Side-chain swaps in a minibinder against DNA polymerase III subunit gamma/tau

The starting design was a minibinder of 64 residues that lay with two helices against DNA polymerase III subunit gamma/tau, represented here by a sequence that may be a single domain.

Target sequence: MKFSTREDIEAPADYVFSQVSDFASFERRALRHGAQVSRVDQNGGTPDVGTQWKIAFKFRGRNRKLDATLEEIESPVGYSVAGASDGMTIRTNVELVPLSPTRTRILVGVELRSKSFTARLVLESMKLAKTKLNKRFRARVVEFAEDIEDRYRKGG

Starting design: RRRRRRSRSSRAQAKLLIRPFVALVILADAAEKIKKLIKKGKGKEAKKAIEKVRDDAEDFLEEE

Folding the sequences together gives this model.
Amino acid sequence: MKFSTREDIEAPADYVFSQVSDFASFERRALRHGAQVSRVDQNGGTPDVGTQWKIAFKFRGRNRKLDATLEEIESPVGYSVAGASDGMTIRTNVELVPLSPTRTRILVGVELRSKSFTARLVLESMKLAKTKLNKRFRARVVEFAEDIEDRYRKGG
Amino acid sequence: RRRRRRSRSSRAQAKLLIRPFVALVILADAAEKIKKLIKKGKGKEAKKAIEKVRDDAEDFLEEE
């Protein structure tokens, strides 16, 4: 099951890339929610291909695990992050296309896959609302793109 | 102004990355609940839970 959108951002590609690839913010947000976050390499260096986060937390009374892997990254072109939790997997892809020195197109794709029977039932149910879910996904990306534009304009 | 752009800003760049993974966990959790309902022979409740997952996913995409 895929969601995708594209938006134009009035900012240079290297600036946009710095805003969308802030993986440290991902870690901080997970820790604020009481999750345990560890990187497999333990060294904490700048994320690169093969960086993996193991995230453990309690959700609605159950112990849950999420593994995230940075599978592709090239600044300022884009990246891919894969996630897995039980019988469900996800991949997020971000691509940047420079349209001019001050204008960048961002393409964001999210793909969900199931590896269990009940996860498949859940995804099949979601397909019935795919158009509505994609509209909201696009709205979130638009909001994010406008935030990047505003931030660049105010102090880049 | 130089220090007014704090990390506490509601504009979290990580939202683009984090939200899909949180959605993954919510959906995996729903699948586990549905599995338990099916095992208990509660087919009507399982069917309702499958249908509700669409609304829950939509609400999650709207969360701050």

The binder's first helix ran along a largely hydrophobic surface of strands and helices. Its Leu17 and Ile18 met target Phe26, its Pro20, Phe21 and Leu24 rested on the strands, and its Asp29 formed a salt bridge with target Arg62. The second helix followed the target from Leu121 to Arg140, with binder Glu58 and Glu62 paired to target Lys132 and Arg136, respectively.

All structures and outcomes were computed rather than measured, with each effect taken from a comparison of predicted interfaces. Each design was made from, and judged against, the best one so far, called the baseline.

For the Q13M+L17I+F21L design, predicted binding to the target improved. In the first helix, Met13 gave up the glutamine's hydrogen bonds to target Gln19 and Arg151 and lay against target residues Val20 to Phe23 and Phe26. Binder Ile17 reached target Tyr79, Val81 and Thr92, while the smaller Leu21 kept target Leu66 and gained Phe26. All three therefore touched target Phe26, which suggests better packing around that ring, although no swap can be credited alone. They were carried forward together.

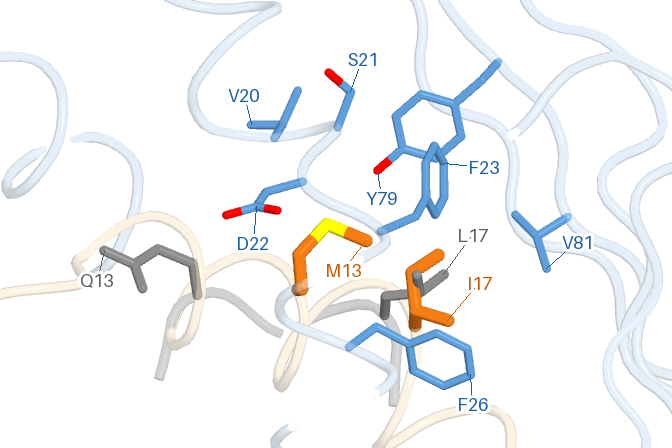
Q13M and L17I near target Val20 to Phe23, Phe26, Tyr79 and Val81, with the old binder laid onto the new pose, old side chains gray, new ones orange and target residues blue. Only one of the repeated predictions is pictured each time, with dashes for its possible hydrogen bonds; the text follows the consensus of the predictions, so the two can differ.

Against this baseline, M13R was predicted to be stronger. Binder Arg13 left the target aromatics that methionine had touched, lay along target Gln19 and Asp22, and formed a salt bridge with the aspartate. This pairing apparently outweighed both the nearby positive charge of target Arg28 and the loss of a salt bridge from binder Lys15 to target Glu143. Arg13 joined the baseline.

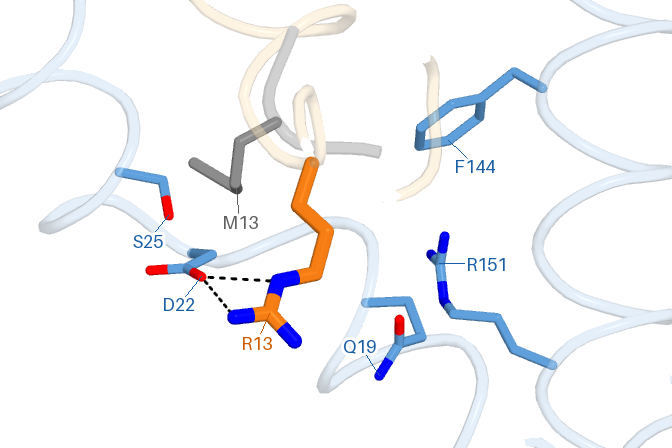
M13R, with the old binder laid onto the new pose, near target Gln19, Asp22 and Ser25.

Modelled binding under I18L was impaired. Either side chain at this first-helix position touched target Phe26 and Arg29, and the only contact lost was farther along, between binder Asp29 and target Arg64. The local contacts did not explain the preference for isoleucine.

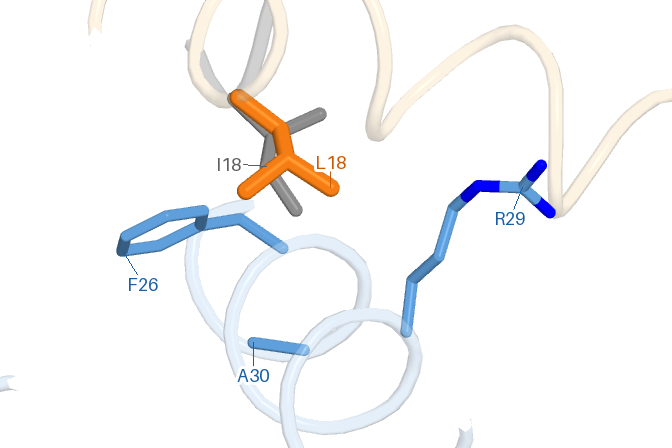
I18L beside target Phe26, Arg29 and Ala30.

The A14K design was expected to bind far less avidly than the baseline. Binder Ala14 had sat against target Phe26, whereas the lysine only grazed target Phe144, and the salt bridge from binder Arg13 to target Asp22 disappeared. A long, charged side chain probably could not be accommodated where a methyl group had fitted.

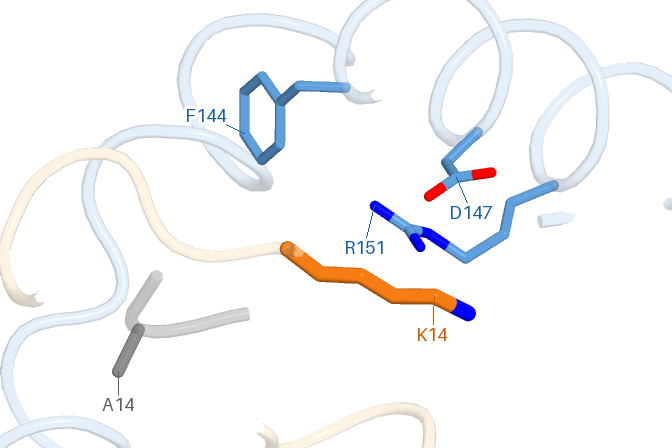
A14K, with the old binder laid onto the new pose, near target Phe144, Asp147 and Arg151.

When R13L was modelled, it appeared to impair binding. The leucine turned to target Phe23 and Phe26, much as methionine had, and gave up the salt bridge with target Asp22. Both hydrophobic residues thus fell short of arginine, suggesting that the polar patch was the more useful partner for this position.

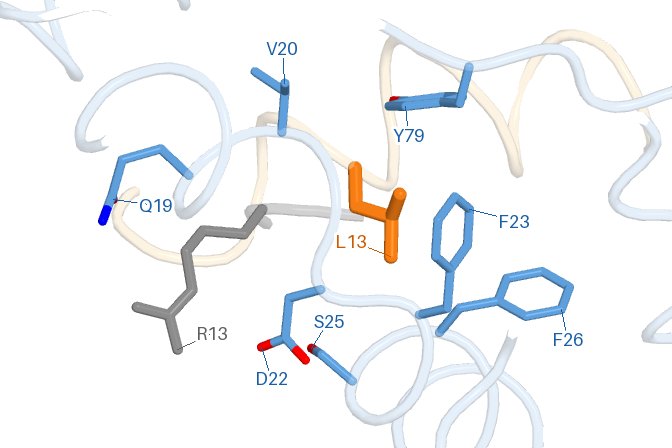
R13L among target Gln19, Asp22, Phe23 and Phe26.

For A14L+V25I+A31F, predicted binding deteriorated sharply. In the baseline, binder Ala14 touched target Phe26, binder Val25 touched target Phe57 and Phe59, and binder Ala31 sat against target Thr118 and Ala119. With these first-helix side chains all enlarged, the binder could not be placed reliably, so no new contacts could be assigned. Crowding is plausible, but it cannot be traced to one swap.

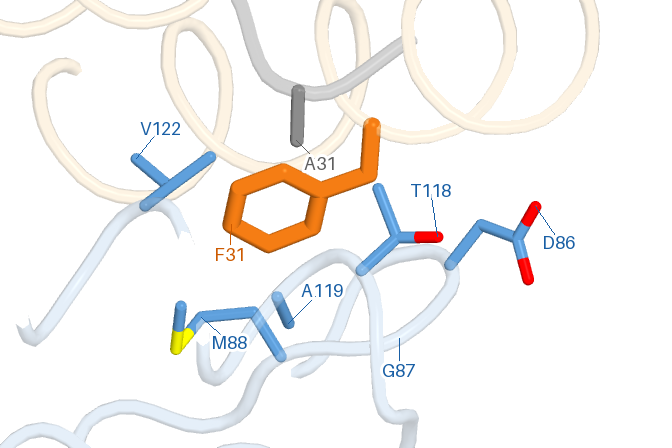
A31F near target Met88, Thr118, Ala119 and Val122.

Compared with the baseline, L24V was computed to be weaker. Binder Leu24, in the middle of the first helix, spanned target Gly83 to Ser85 on one strand and Met88 to Ile90 on the next. Valine, shorter by a carbon, kept only the latter stretch. The reach of leucine seems to have been needed to cover both strands.

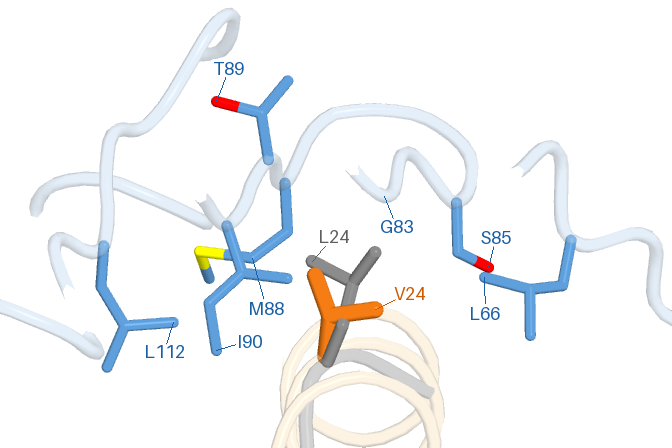
L24V among target Gly83, Ser85, Met88, Thr89 and Ile90.

Under I17V+D56E+E58K, binding was predicted to suffer. Binder Val17 touched target Tyr79 and Val81 in place of Phe23 and Phe26. In the second helix, position 56 made no lasting contact with either side chain, while Lys58 replaced a salt bridge to target Lys132 with a like charge. Repulsion and the loss of the phenylalanine contacts may both have contributed.

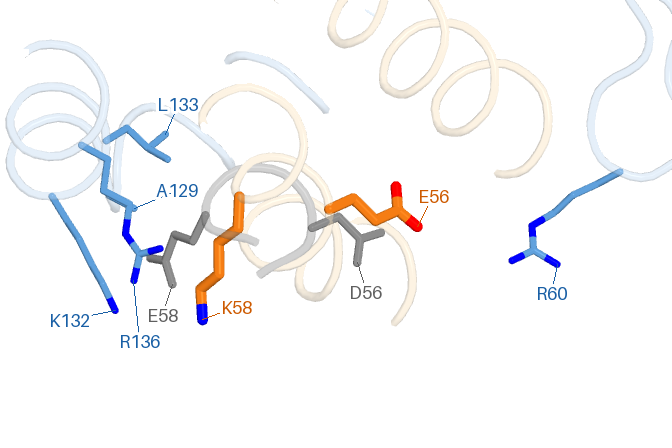
E58K and D56E with target Arg60, Lys132, Leu133 and Arg136.

The R13K design was predicted to bind less avidly than the baseline. Lysine preserved the salt bridge with target Asp22 but did not lie against target Gln19 and Asp22 as arginine had. Positive charge alone therefore seemed insufficient, and arginine's broad, flat guanidinium group may have supplied useful packing as well.

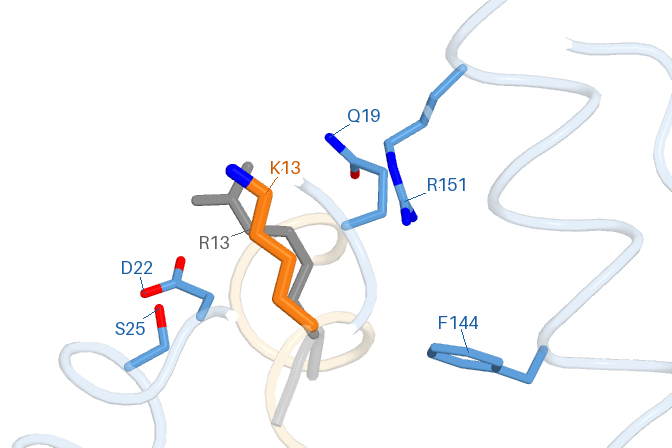
R13K beside target Gln19, Asp22 and Ser25.

Modelling of A28G indicated greatly impaired binding. Binder Ala28 had rested on target Ser85, whereas glycine made only glancing contact with target Arg64, Asp86 and Met88. Distant contacts also vanished, including that of binder Ala14 with target Phe26. Glycine removes the methyl group and makes a helix more flexible, and either change could have unsettled the first helix.

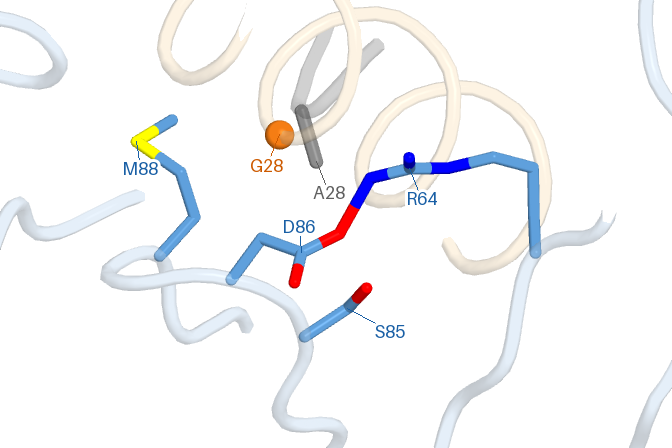
A28G near target Arg64, Ser85, Asp86 and Met88.

For the P20D design, computed binding deteriorated markedly. Binder Pro20 had lain on target Ile90 and Thr92. Aspartate kept these neighbours, added target Val110 and hydrogen bonded to the threonine, but binder Arg13 lost its salt bridge. Burying a carboxylate among largely nonpolar strand residues probably cost more than the hydrogen bond repaid.

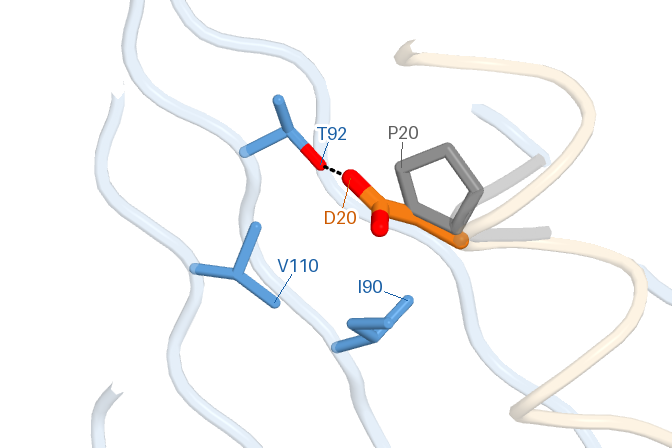
P20D against target Ile90, Thr92 and Val110.

Set against the baseline, P20V+L24I+E58I was predicted to be much weaker. Binder Val20 exchanged target Thr92 for Val110, and binder Ile24 lost target Gly83 to Ser85, just as valine had there. Binder Ile58 stayed against target Lys132 and Leu133 but lacked the salt bridge and the backbone hydrogen bond to target Arg136. All three new residues are beta-branched, which tends to disfavor helices, but their separate effects were not resolved.

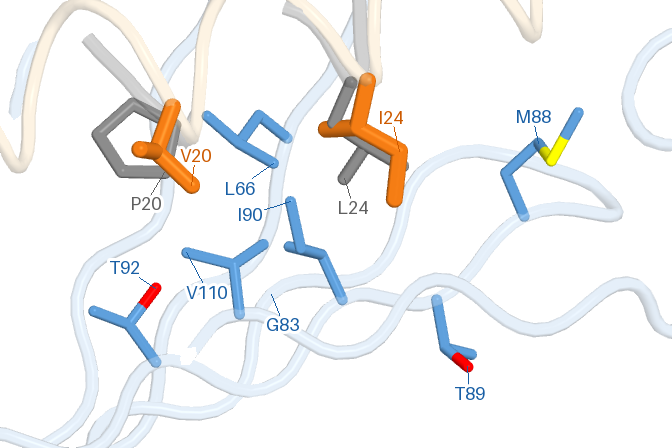
L24I and P20V among target Gly83, Met88, Ile90, Thr92 and Val110.

Predicted binding under R13N+A14D+E32R was impaired. Binder Asn13 replaced the salt bridge to target Asp22 with a hydrogen bond to its backbone. Binder Asp14 left target Phe26 and paired with target Arg29. Binder Arg32 paired with target Asp86 but lay near the like charge of target Arg64, which the glutamate had only brushed. The new salt bridges apparently did not compensate for what was given up.

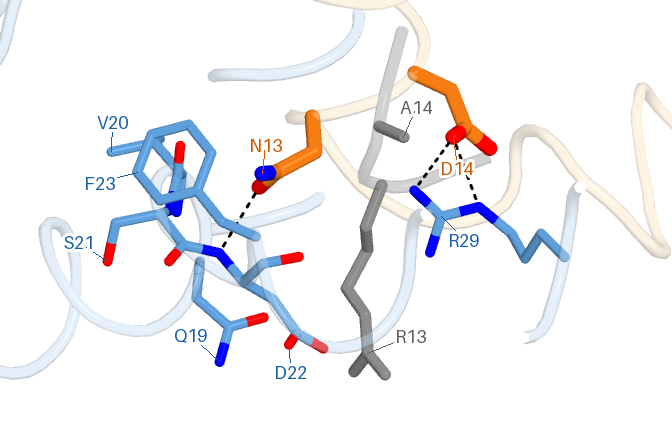
R13N and A14D, with the old binder laid onto the new pose, near target Gln19, Asp22 and Arg29.

As modelled, L61I appeared to weaken binding. Near the end of the second helix, isoleucine still touched target Leu133 and Arg136, but the backbone hydrogen bond to target Arg140 was lost. Branching closer to the main chain may have shifted this end of the helix.

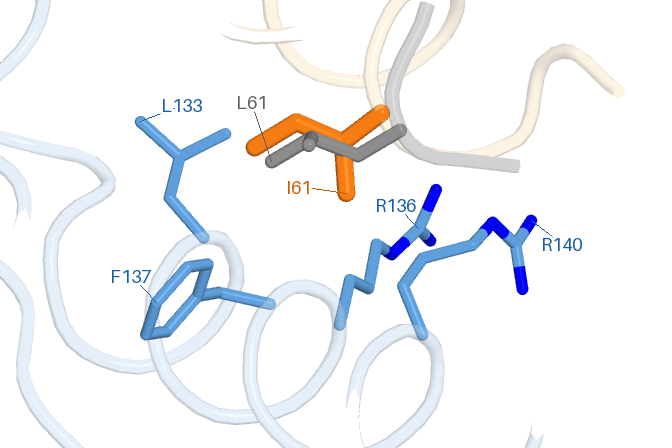
L61I beside target Leu133, Arg136, Phe137 and Arg140.

For the E58L design, binding was expected to improve. Binder Leu58 gave up the salt bridge with target Lys132 but still lay against that residue and Leu133. It also kept the backbone hydrogen bond to target Arg136 and now packed against that arginine. Lysine and arginine have long aliphatic stems, which together with the target leucine may offer a surface better suited to leucine than to glutamate. Leu58 was carried into the baseline.

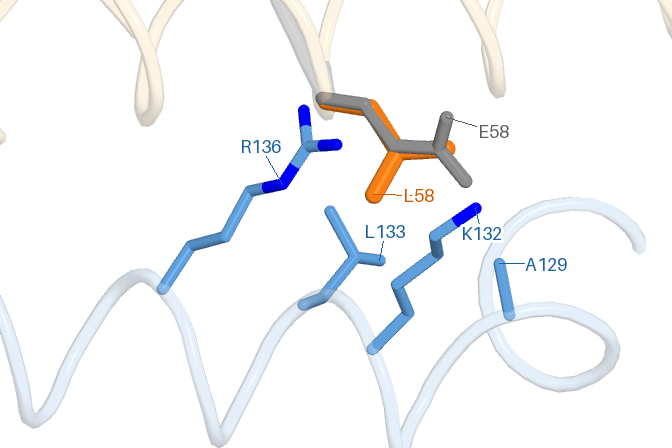
E58L among target Ala129, Lys132, Leu133 and Arg136.

Relative to that baseline, I17L was computed to be weaker. The restored leucine kept target Phe23 and Phe26 and added Val81, but binder Pro20 lost target Thr92 and binder Arg13 came near the like charge of target Arg151. This reversal isolated a preference for isoleucine at position 17, perhaps because its shape seated the surrounding helix better.

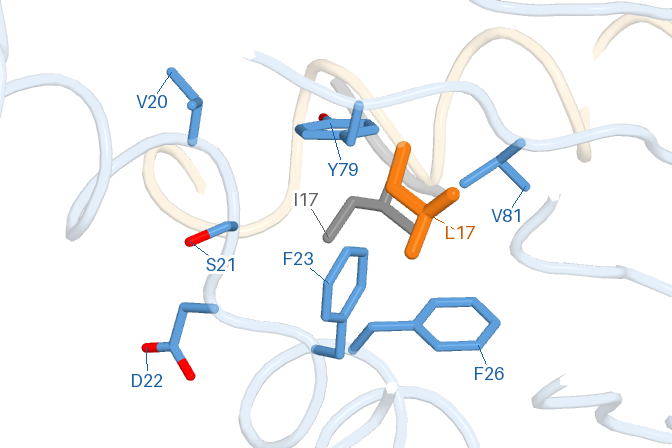
I17L near target Phe23, Phe26, Tyr79 and Val81.

The A14Y design was predicted to bind far less avidly than the baseline, in which binder Ala14 now rested on target Ser25. Tyrosine kept that contact and reached target Arg29, but binder Arg13 no longer packed against target Asp22. As with lysine, a large side chain here seems to have disturbed its neighbour, and contacts gained elsewhere did not make up for it.

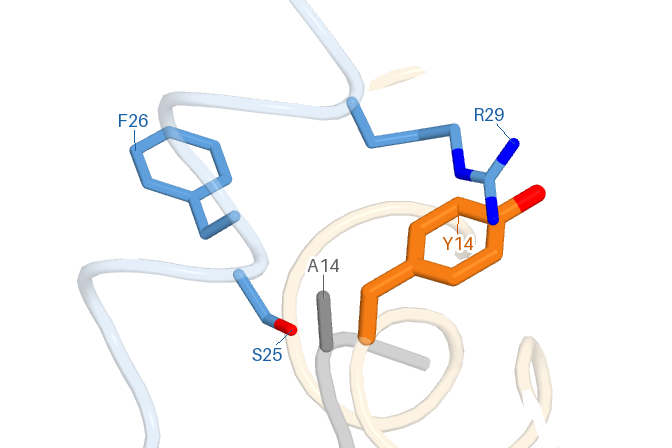
A14Y beside target Ser25, Phe26 and Arg29.

Modelled binding under R11P was essentially preserved. Binder Arg11, early in the first helix, had lain against target Arg29 and made a backbone hydrogen bond with it, while proline scarcely reached that residue. Relief of charge repulsion may have offset the lost contact. The swap was not carried forward.

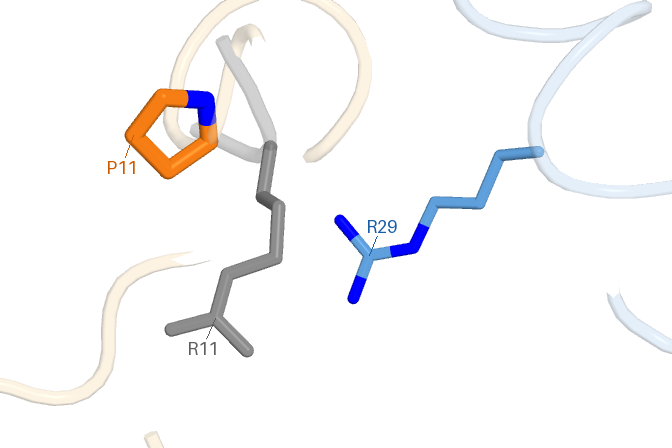
R11P next to target Arg29.

The best design overall differed from the start by Q13R+L17I+F21L+E58L. It was predicted to bind far better than the starting design, and its interface was modelled with confidence.

Final design: RRRRRRSRSSRARAKLIIRPLVALVILADAAEKIKKLIKKGKGKEAKKAIEKVRDDALDFLEEE

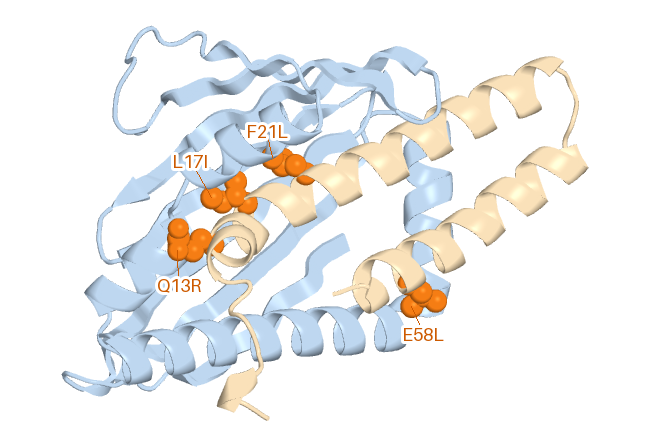
The whole final complex, with the target pale blue, the binder pale orange and the side chains that differ from the start as orange spheres.

Overall, the predictions favored a closely fitted hydrophobic face on the binder's first helix. This comprised isoleucines at 17 and 18 against target Phe26, proline at 20 over target Thr92, and leucine at 24 spanning the strands around target Ser85 and Met88. Binder Leu21 belonged to this face but was never tested alone. Position 13 did best with arginine, which offered target Asp22 both charge and packing, and positions 14 and 28 did best with alanine. On the second helix, leucines at 58 and 61 were favored against target Leu133 and Arg136.

The predictions disfavored bulk at binder position 14, aspartate at 20, a shorter side chain at 24 and glycine at 28. Even exchanging leucine and isoleucine was costly at 17, 18 and 61, so this target appeared to select for side-chain shape as well as hydrophobicity.